User: The target is a TorD family molecular chaperone from Desulfolutivibrio.

Target sequence: MIPLEPISLETKLFFLSAVEFGSRLFRGPVAPDRQGMAEWLELVTLAPAELVNMLPDDRPVLPGMEPDFALPALLARLTEMDDATQASQLPEAFARLFGPGAAPGAVPGADGAMPLMAHQLALDLEYLIALLAKGFLGGAPDMAAQAGAMCRDVLAPRLADLEGRLAAGDHTGVFATAAAVMLHVVRDLGQKL

Starting minibinder: MSDEEIAEVNKKILEFLAKDFGIDPKVYDELLSKINNPSVSIKYVTIMVFRTAYYLIKFKDYF

In silico complex, binder last:
């Protein structure tokens, strides 16, 4: 049996950046004004390419671990979004999917869970960033263990559910693909921590 | 906004993180080395160092 390699600094920075991208995407525009919309759109269009650049070029195949070939492909799909999906459509798509917090009358259904799911997911991902910062940068193994447990027990089930709902409802593909990216990230974190 | 000015800001933020939140000494040395050796990675270190401080401050009462 071969022990697992320690997580490299580059991989730690990738995880922190990927989790921050997810938290800000599902949070939506910070403010409903033109500047808040523009900043959010800039994140969505630029961050995926930055994340691709932060991926390790070669992922080692270790006993008991499988390479995640889907994650690089999903990130590449997000980087192509500007050519395939108009970025200006994303605020309206966010409002349609996640609800009344963005516009009156845009709620997809009276009892839709998705607005609360996106809000709660964004907050949980922000807390995960803080746990990972303590564990990865601060060298606190109990904080890393808590991050791993949160990924396995809370975030992965929620992201799997959200991805399924978005597969049917997200006509842009951006939020569905981002949920798939986040599911792979949190499953990988859950396995490593 | 020169590369030298960016590196100096990053060093000050890293020192703040080390002082107020603690950083593993090996991680600190690696981050400082990336700040001092400007490459593609200095951009990512800048983003990470700044954004990490924000979240640590936001959630400090949970720790």
């Amino acid at each position: 049996m071969i022990p697992l390699e320690p997580i490299s600094l580059e991989t730690k920075l990738f995880f922190l950046s990927a989790v921050e991208f997810g938290s800000r995407l599902f949070r939506g525009p910070v403010a409903p004004d033109r500047q808040g919309m523009a900043e959010w759109l800039e994140l969505v269009t630029l961050a995926p390419a930055e994340l691709v650049n932060m991926l390790p070029d070669d992922r080692p195949v270790l006993p008991g671990m499988e390479p995640d070939f889907a994650l690089p492909a999903l990130l590449a799909r997000l980087t192509e979004m500007d050519d395939a999906t108009q970025a200006s459509q994303l605020p309206e798509a966010f409002a349609r999917l996640f609800g009344p917090g963005a516009a009156p009358g845009a709620v997809p259904g009276a009892d839709g869970a998705m607005p609360l799911m996106a809000h709660q997911l964004a907050l949980d991902l922000e807390y995960l960033i803080a746990l990972l910062a303590k564990g990865f940068l601060g060298g606190a193994p109990d904080m890393a263990a808590q991050a791993g447990a949160m990924c396995r027990d809370v975030l992965a089930p929620r992201l799997a559910d959200l991805e399924g709902r978005l597969a049917a409802g997200d006509h842009t593909g951006v939020f569905a693909t981002a949920a798939a990216v986040m599911l792979h990230v949190v499953r990988d974190l859950g396995q490593k921590l | 906004m020169s590369d030298e000015e960016i590196a100096e800001v990053n060093k000050k933020i890293l020192e703040f993180l080390a002082k107020d939140f603690g950083i593993d000494p090996k991680v600190y040395d690696e981050l400082l080395s990336k700040i001092n050796n400007p490459s593609v990675s200095i951009k990512y270190v800048t983003i990470m160092v700044f954004r990490t401080a924000y979240y640590l401050i936001k959630f400090k009462d949970y720790f």

Model: All structures and effects on binding described here come from computation, not from experiments.

User: What does F21I do? The binder's F21, in helix 1, only grazes the target's K134.

Model: It is predicted to be damaging, so the starting design remains the incumbent. Isoleucine grazes K134 too, leaving the loss unexplained by contacts.

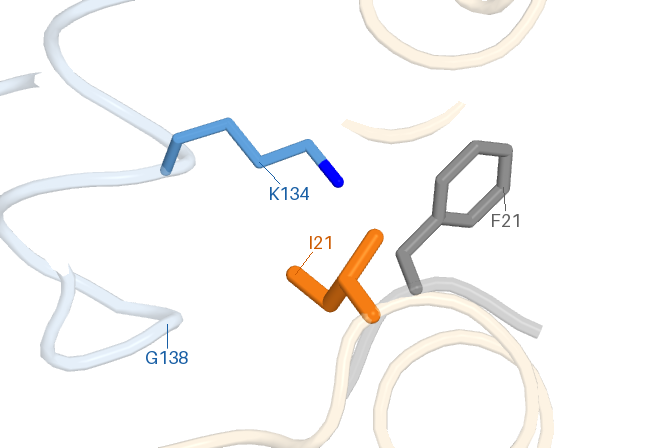
F21I near the target's K134 and G138, with the old side chain gray, the new one orange and target residues blue. Throughout, dashed lines are the polar contacts of just the one model drawn; the text goes by what most predictions agree on, which may be fewer bonds.

User: And M48K? This helix 3 methionine rests against the target's L13, L16 and S17.

Model: The mutation is predicted to be tolerated, with no gain, and is not kept. Lysine leaves the leucines, hydrogen-bonds to S17 and reaches the target's M54, perhaps offsetting the lost hydrophobic contact.

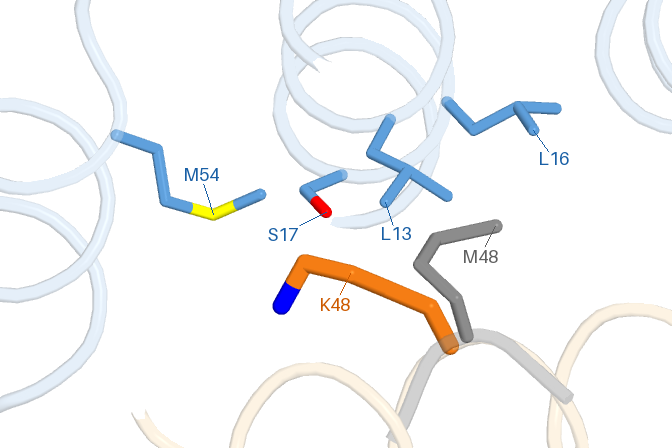
M48K with the target's L13, L16, S17 and M54.

User: In helix 2, L31 leans on the target's L9. What about L31P?

Model: Proline is predicted to be damaging, and the mutant cannot be placed reliably on the target. It probably both removes the leucine contact and distorts the helix.

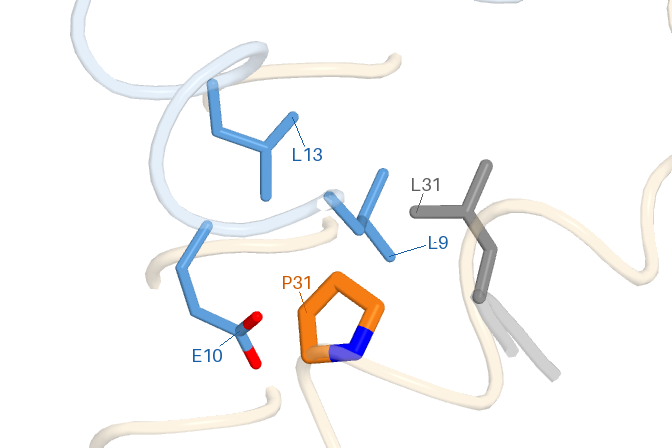
L31P laid onto the incumbent's pose, by the target's L9, E10 and L13.

User: T52, in helix 3, touches the target's L137. How does T52R fare?

Model: It is predicted to be damaging. The pose shifts, with arginine forming salt bridges to the target's E20 and E126 but lying near its like-charged R27. The binder's M48 loses L16 and S17, so the new ion pairs apparently fail to repay the disrupted packing.

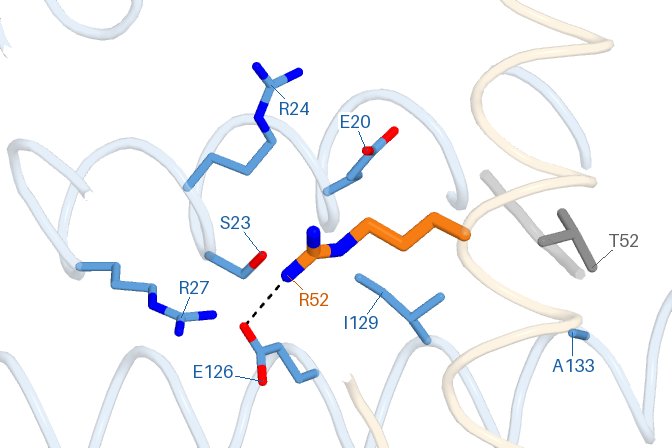
T52R among target residues including E20, R27 and E126.

User: What about I23V/V27I/M48Y? Loop residue I23 brushes the target's L137 and G138, V27 in helix 2 contacts L137, and M48 meets L13, L16 and S17.

Model: Together they are predicted to be damaging. V23 and I27 keep the same partners, while Y48 trades the leucines for the target's E20. That trade may matter, but no mutation is isolated.

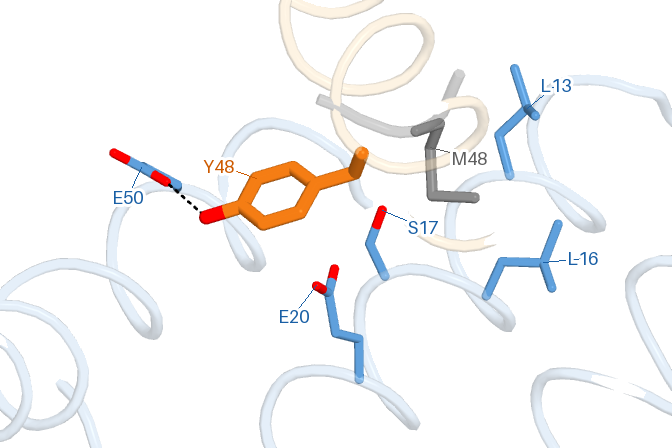
M48Y with the target's L13, L16, S17, E20 and E50.

User: How does L31A do, at the leucine beside the target's L9?

Model: This mutant is predicted to be damaging, and its pose is uncertain. Alanine suits helices, which suggests that leucine's hydrophobic bulk matters in itself.

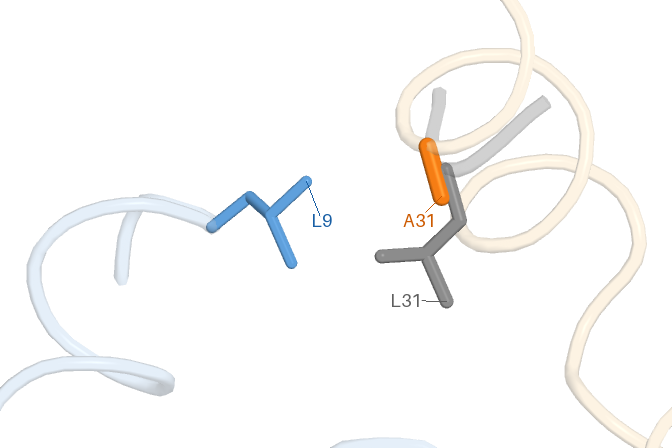
L31A beside the target's L9.

User: Consider I23F/E30L/M48I. I23 skims the target's L137 and G138, E30 in helix 2 lies against L9, and M48 contacts L13, L16 and S17.

Model: The combination is predicted to be severely damaging. No dependable pose emerges, so neither a lost contact nor a single mutation can be blamed.

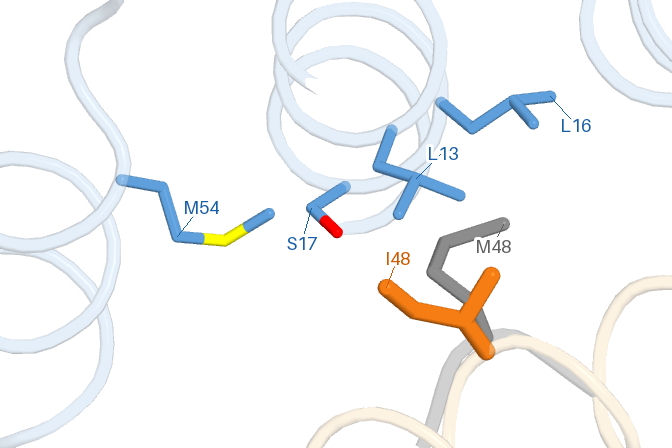
M48I with the target's L13, L16, S17 and M54.

User: K43, in helix 3, has no lasting contact with the target. What does K43Y do?

Model: Tyrosine is predicted to be tolerated, and the incumbent stays. It finds no stable partner either, which probably explains the lack of effect.

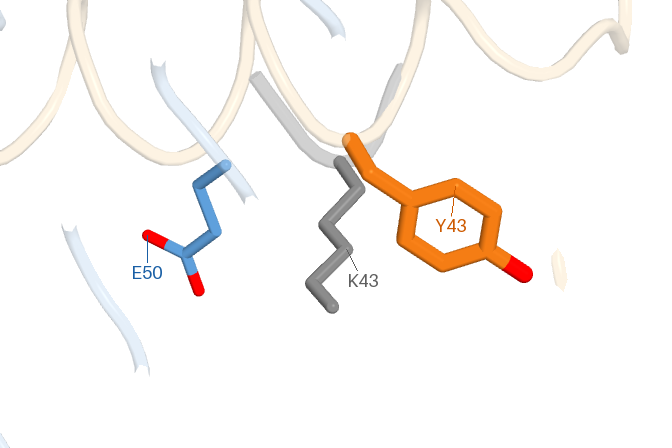
K43Y near the target's E50.

User: And L31D, again at the contact with the target's L9?

Model: Aspartate is predicted to be severely damaging, with no trustworthy pose. A short, charged side chain is probably a poor partner for leucine, and aspartate also tends to weaken helices.

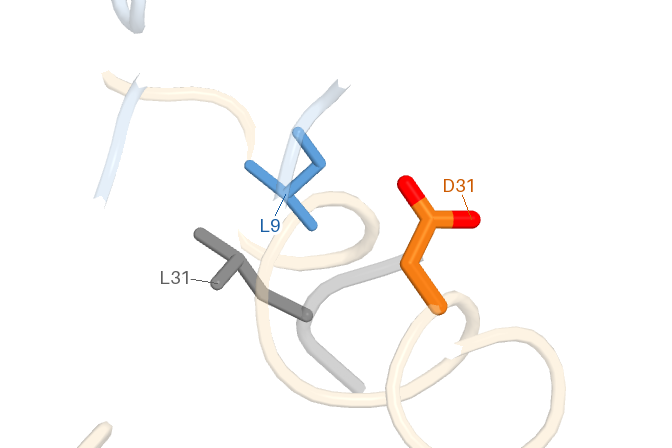
L31D laid onto the incumbent's pose, by the target's L9.

User: What about L31Y/M48Q/R51L? L31 touches the target's L9, M48 meets L13, L16 and S17, and R51 in helix 3 forms a salt bridge with E20, close to R24.

Model: The set is predicted to be damaging. Y31 moves to L13, Q48 holds only a hydrogen bond to S17, and L51 touches E20 without pairing charges. The binder's Y55 also loses its hydrogen bond to E20. Any of these could contribute.

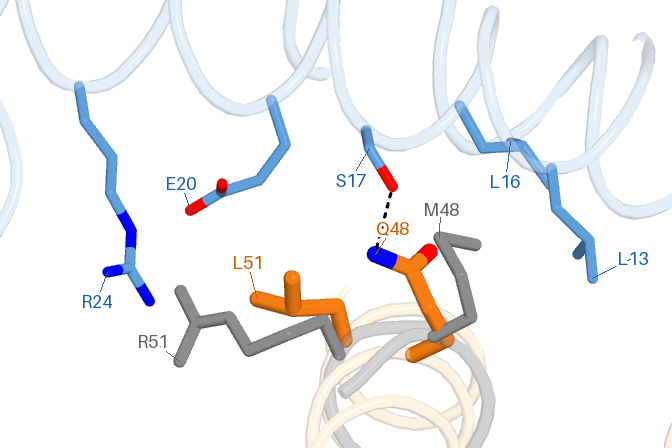
M48Q and R51L with the target's L13, L16, S17, E20 and R24.

User: Y44, in helix 3, contacts the target's E50, N53 and M54, hydrogen-bonding to N53. How does Y44W fare?

Model: It is predicted to be tolerated and is not kept. Tryptophan retains only E50, suggesting that the other contacts add little.

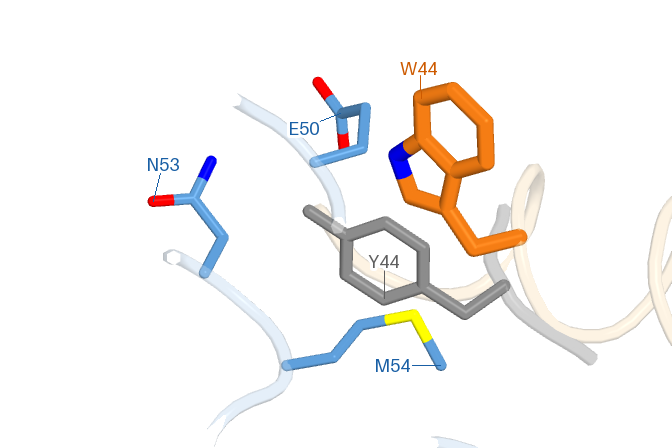
Y44W with the target's E50, N53 and M54.

User: F59, in helix 3, sits against the target's E126, Y127 and A130. What does F59H do?

Model: Histidine is predicted to be strongly advantageous, and this mutant becomes the incumbent. The pose shifts: H59 lies against A130 and A133 and makes a backbone hydrogen bond with K134. The binder's D24 gains the target's G138 and G139, and V27 gains L9, while M48 leaves L16 and S17. The smaller, more polar ring may let the whole binder settle into a better fit.

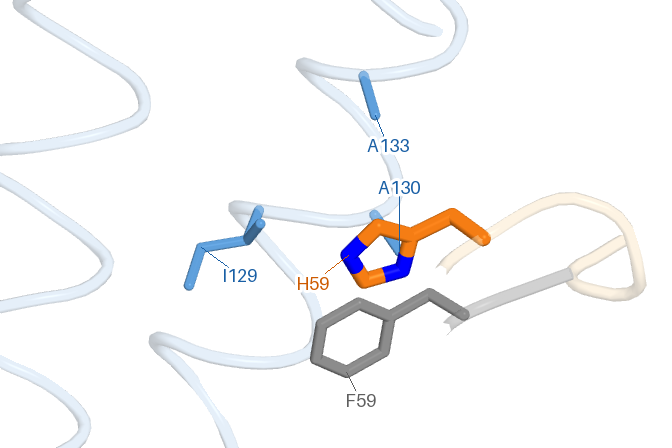
F59H with the target's I129, A130 and A133, the old binder laid onto the new pose.

User: On that incumbent, what about Y44D/M48L/L56I, all in helix 3? Y44 now touches the target's L46, M48 meets L9, E10 and L13, and L56 contacts L137.

Model: They are predicted to be tolerated, leaving the incumbent in place. D44 has no regular partner, L48 keeps E10 and L13, and I56 keeps L137. The binder's H59 and K60 lose backbone hydrogen bonds to the target's K134, but R51 gains L13, so gains and losses may cancel.

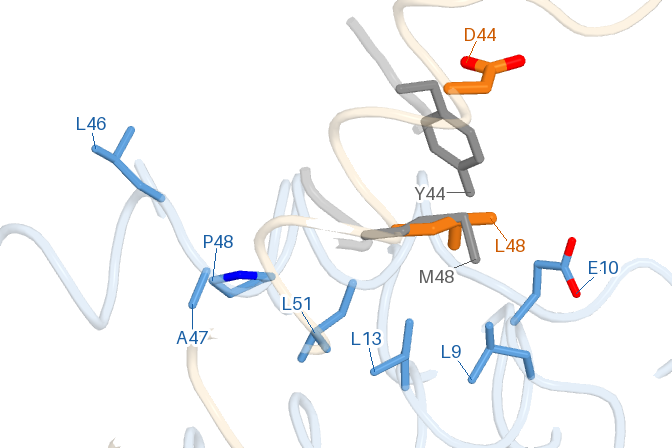
M48L and Y44D with target residues including L9, E10, L13 and L46.

User: And Y55F/K58E/Y62L, in the same helix? Y55 contacts the target's L16, E20, I129 and L137, hydrogen-bonding to E20 and the backbone of L16 and S17. K58 pairs with E20, and Y62 touches A130.

Model: This mutant is also predicted to be tolerated and is not kept. F55 stays against L16, E20 and I129 without hydrogen bonds, and E58 loses the salt bridge. L62 covers A130, L131 and K134, while the binder's F63 loses Y127, A130 and L131. Those polar links seem dispensable, unless L62 compensates.

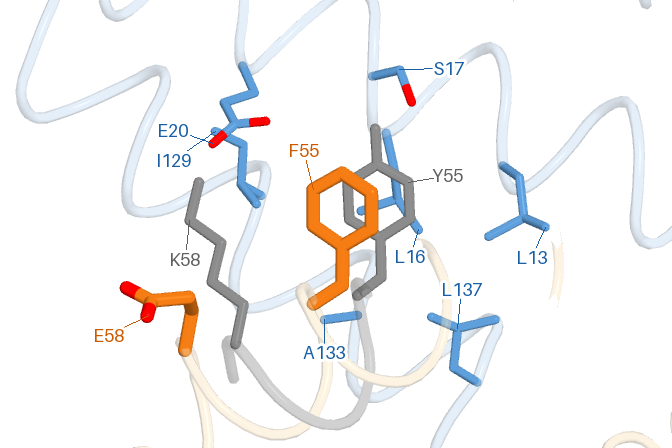
Y55F and K58E with target residues including L16, S17, E20 and I129.

User: What about E15D/Y28K/I47R? E15 in helix 1 and Y28 in helix 2 make no persistent target contact, while I47 in helix 3 touches the target's L46.

Model: The combination is predicted to be advantageous and becomes the incumbent. D15 and K28 still have no stable partners, and R47 just reaches the target's E50. The binder's R51 exchanges its salt bridge with E20 for contact with M54. Added positive charge may suit this acidic surface, but the contacts explain little and no mutation can be credited alone.

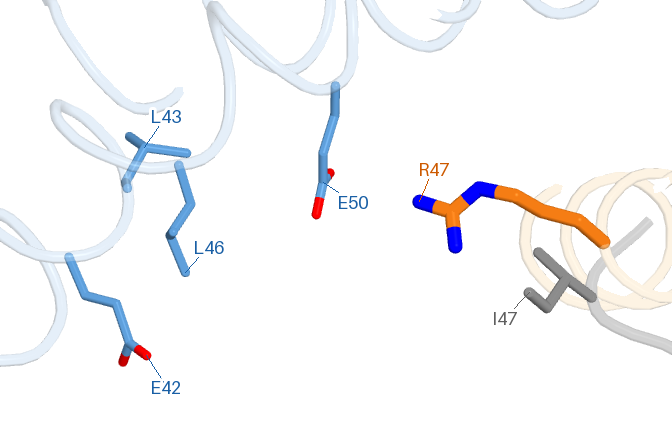
I47R with the target's E42, L43, L46 and E50.

User: K58 forms a salt bridge with the target's E20. What does K58R do?

Model: Arginine is predicted to be tolerated, and the incumbent stays. The salt bridge persists, so either positive side chain seems to serve.

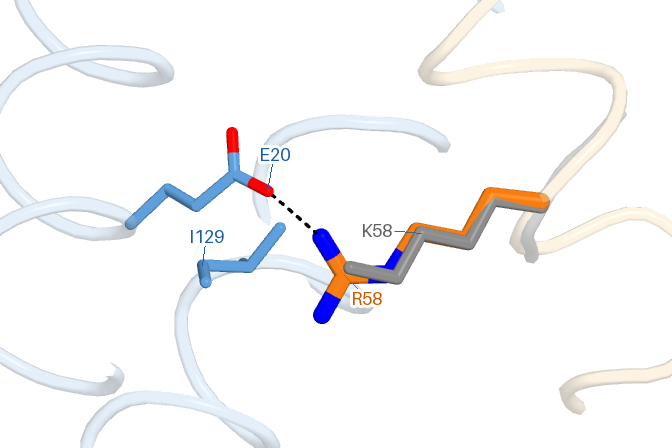
K58R with the target's E20 and I129.

User: Which design is best overall, and what does this target want from a binder?

Model: The best carries E15D/Y28K/I47R/F59H. It is predicted to bind far better than the start, with a confidently modelled interface.

Final sequence: MSDEEIAEVNKKILDFLAKDFGIDPKVKDELLSKINNPSVSIKYVTRMVFRTAYYLIKHKDYF

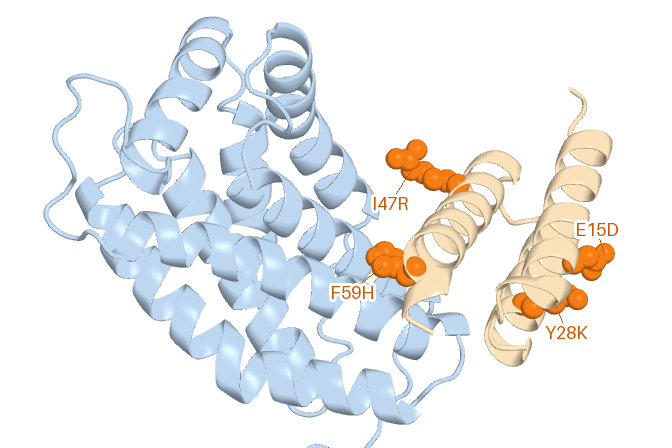
The final complex, with the target pale blue, the binder pale orange and side chains that differ from the start as orange spheres.

The predictions favor hydrophobic cover for the target's L9, L13 and L137, supplied by the binder's V27, L31, M48, T52 and L56, with D24 making a backbone hydrogen bond to L137. They prefer histidine to phenylalanine at binder position 59, against the target's I129, A130 and A133. Nearby, the binder's Y62 and F63 extend the contact to the target's Y127, K134 and M143, and a ring at binder position 55 covers L16 and I129.

The binder's K34 pairs with the target's E10, and Y54, Y55 and K58 engage E20, although the polar bonds from the last two appear negotiable. Binder positions 43, 44 and 48 accept some variation. Judged in the starting pose, the changes to avoid are proline, alanine and especially aspartate at binder position 31, arginine at 52, and isoleucine at 21.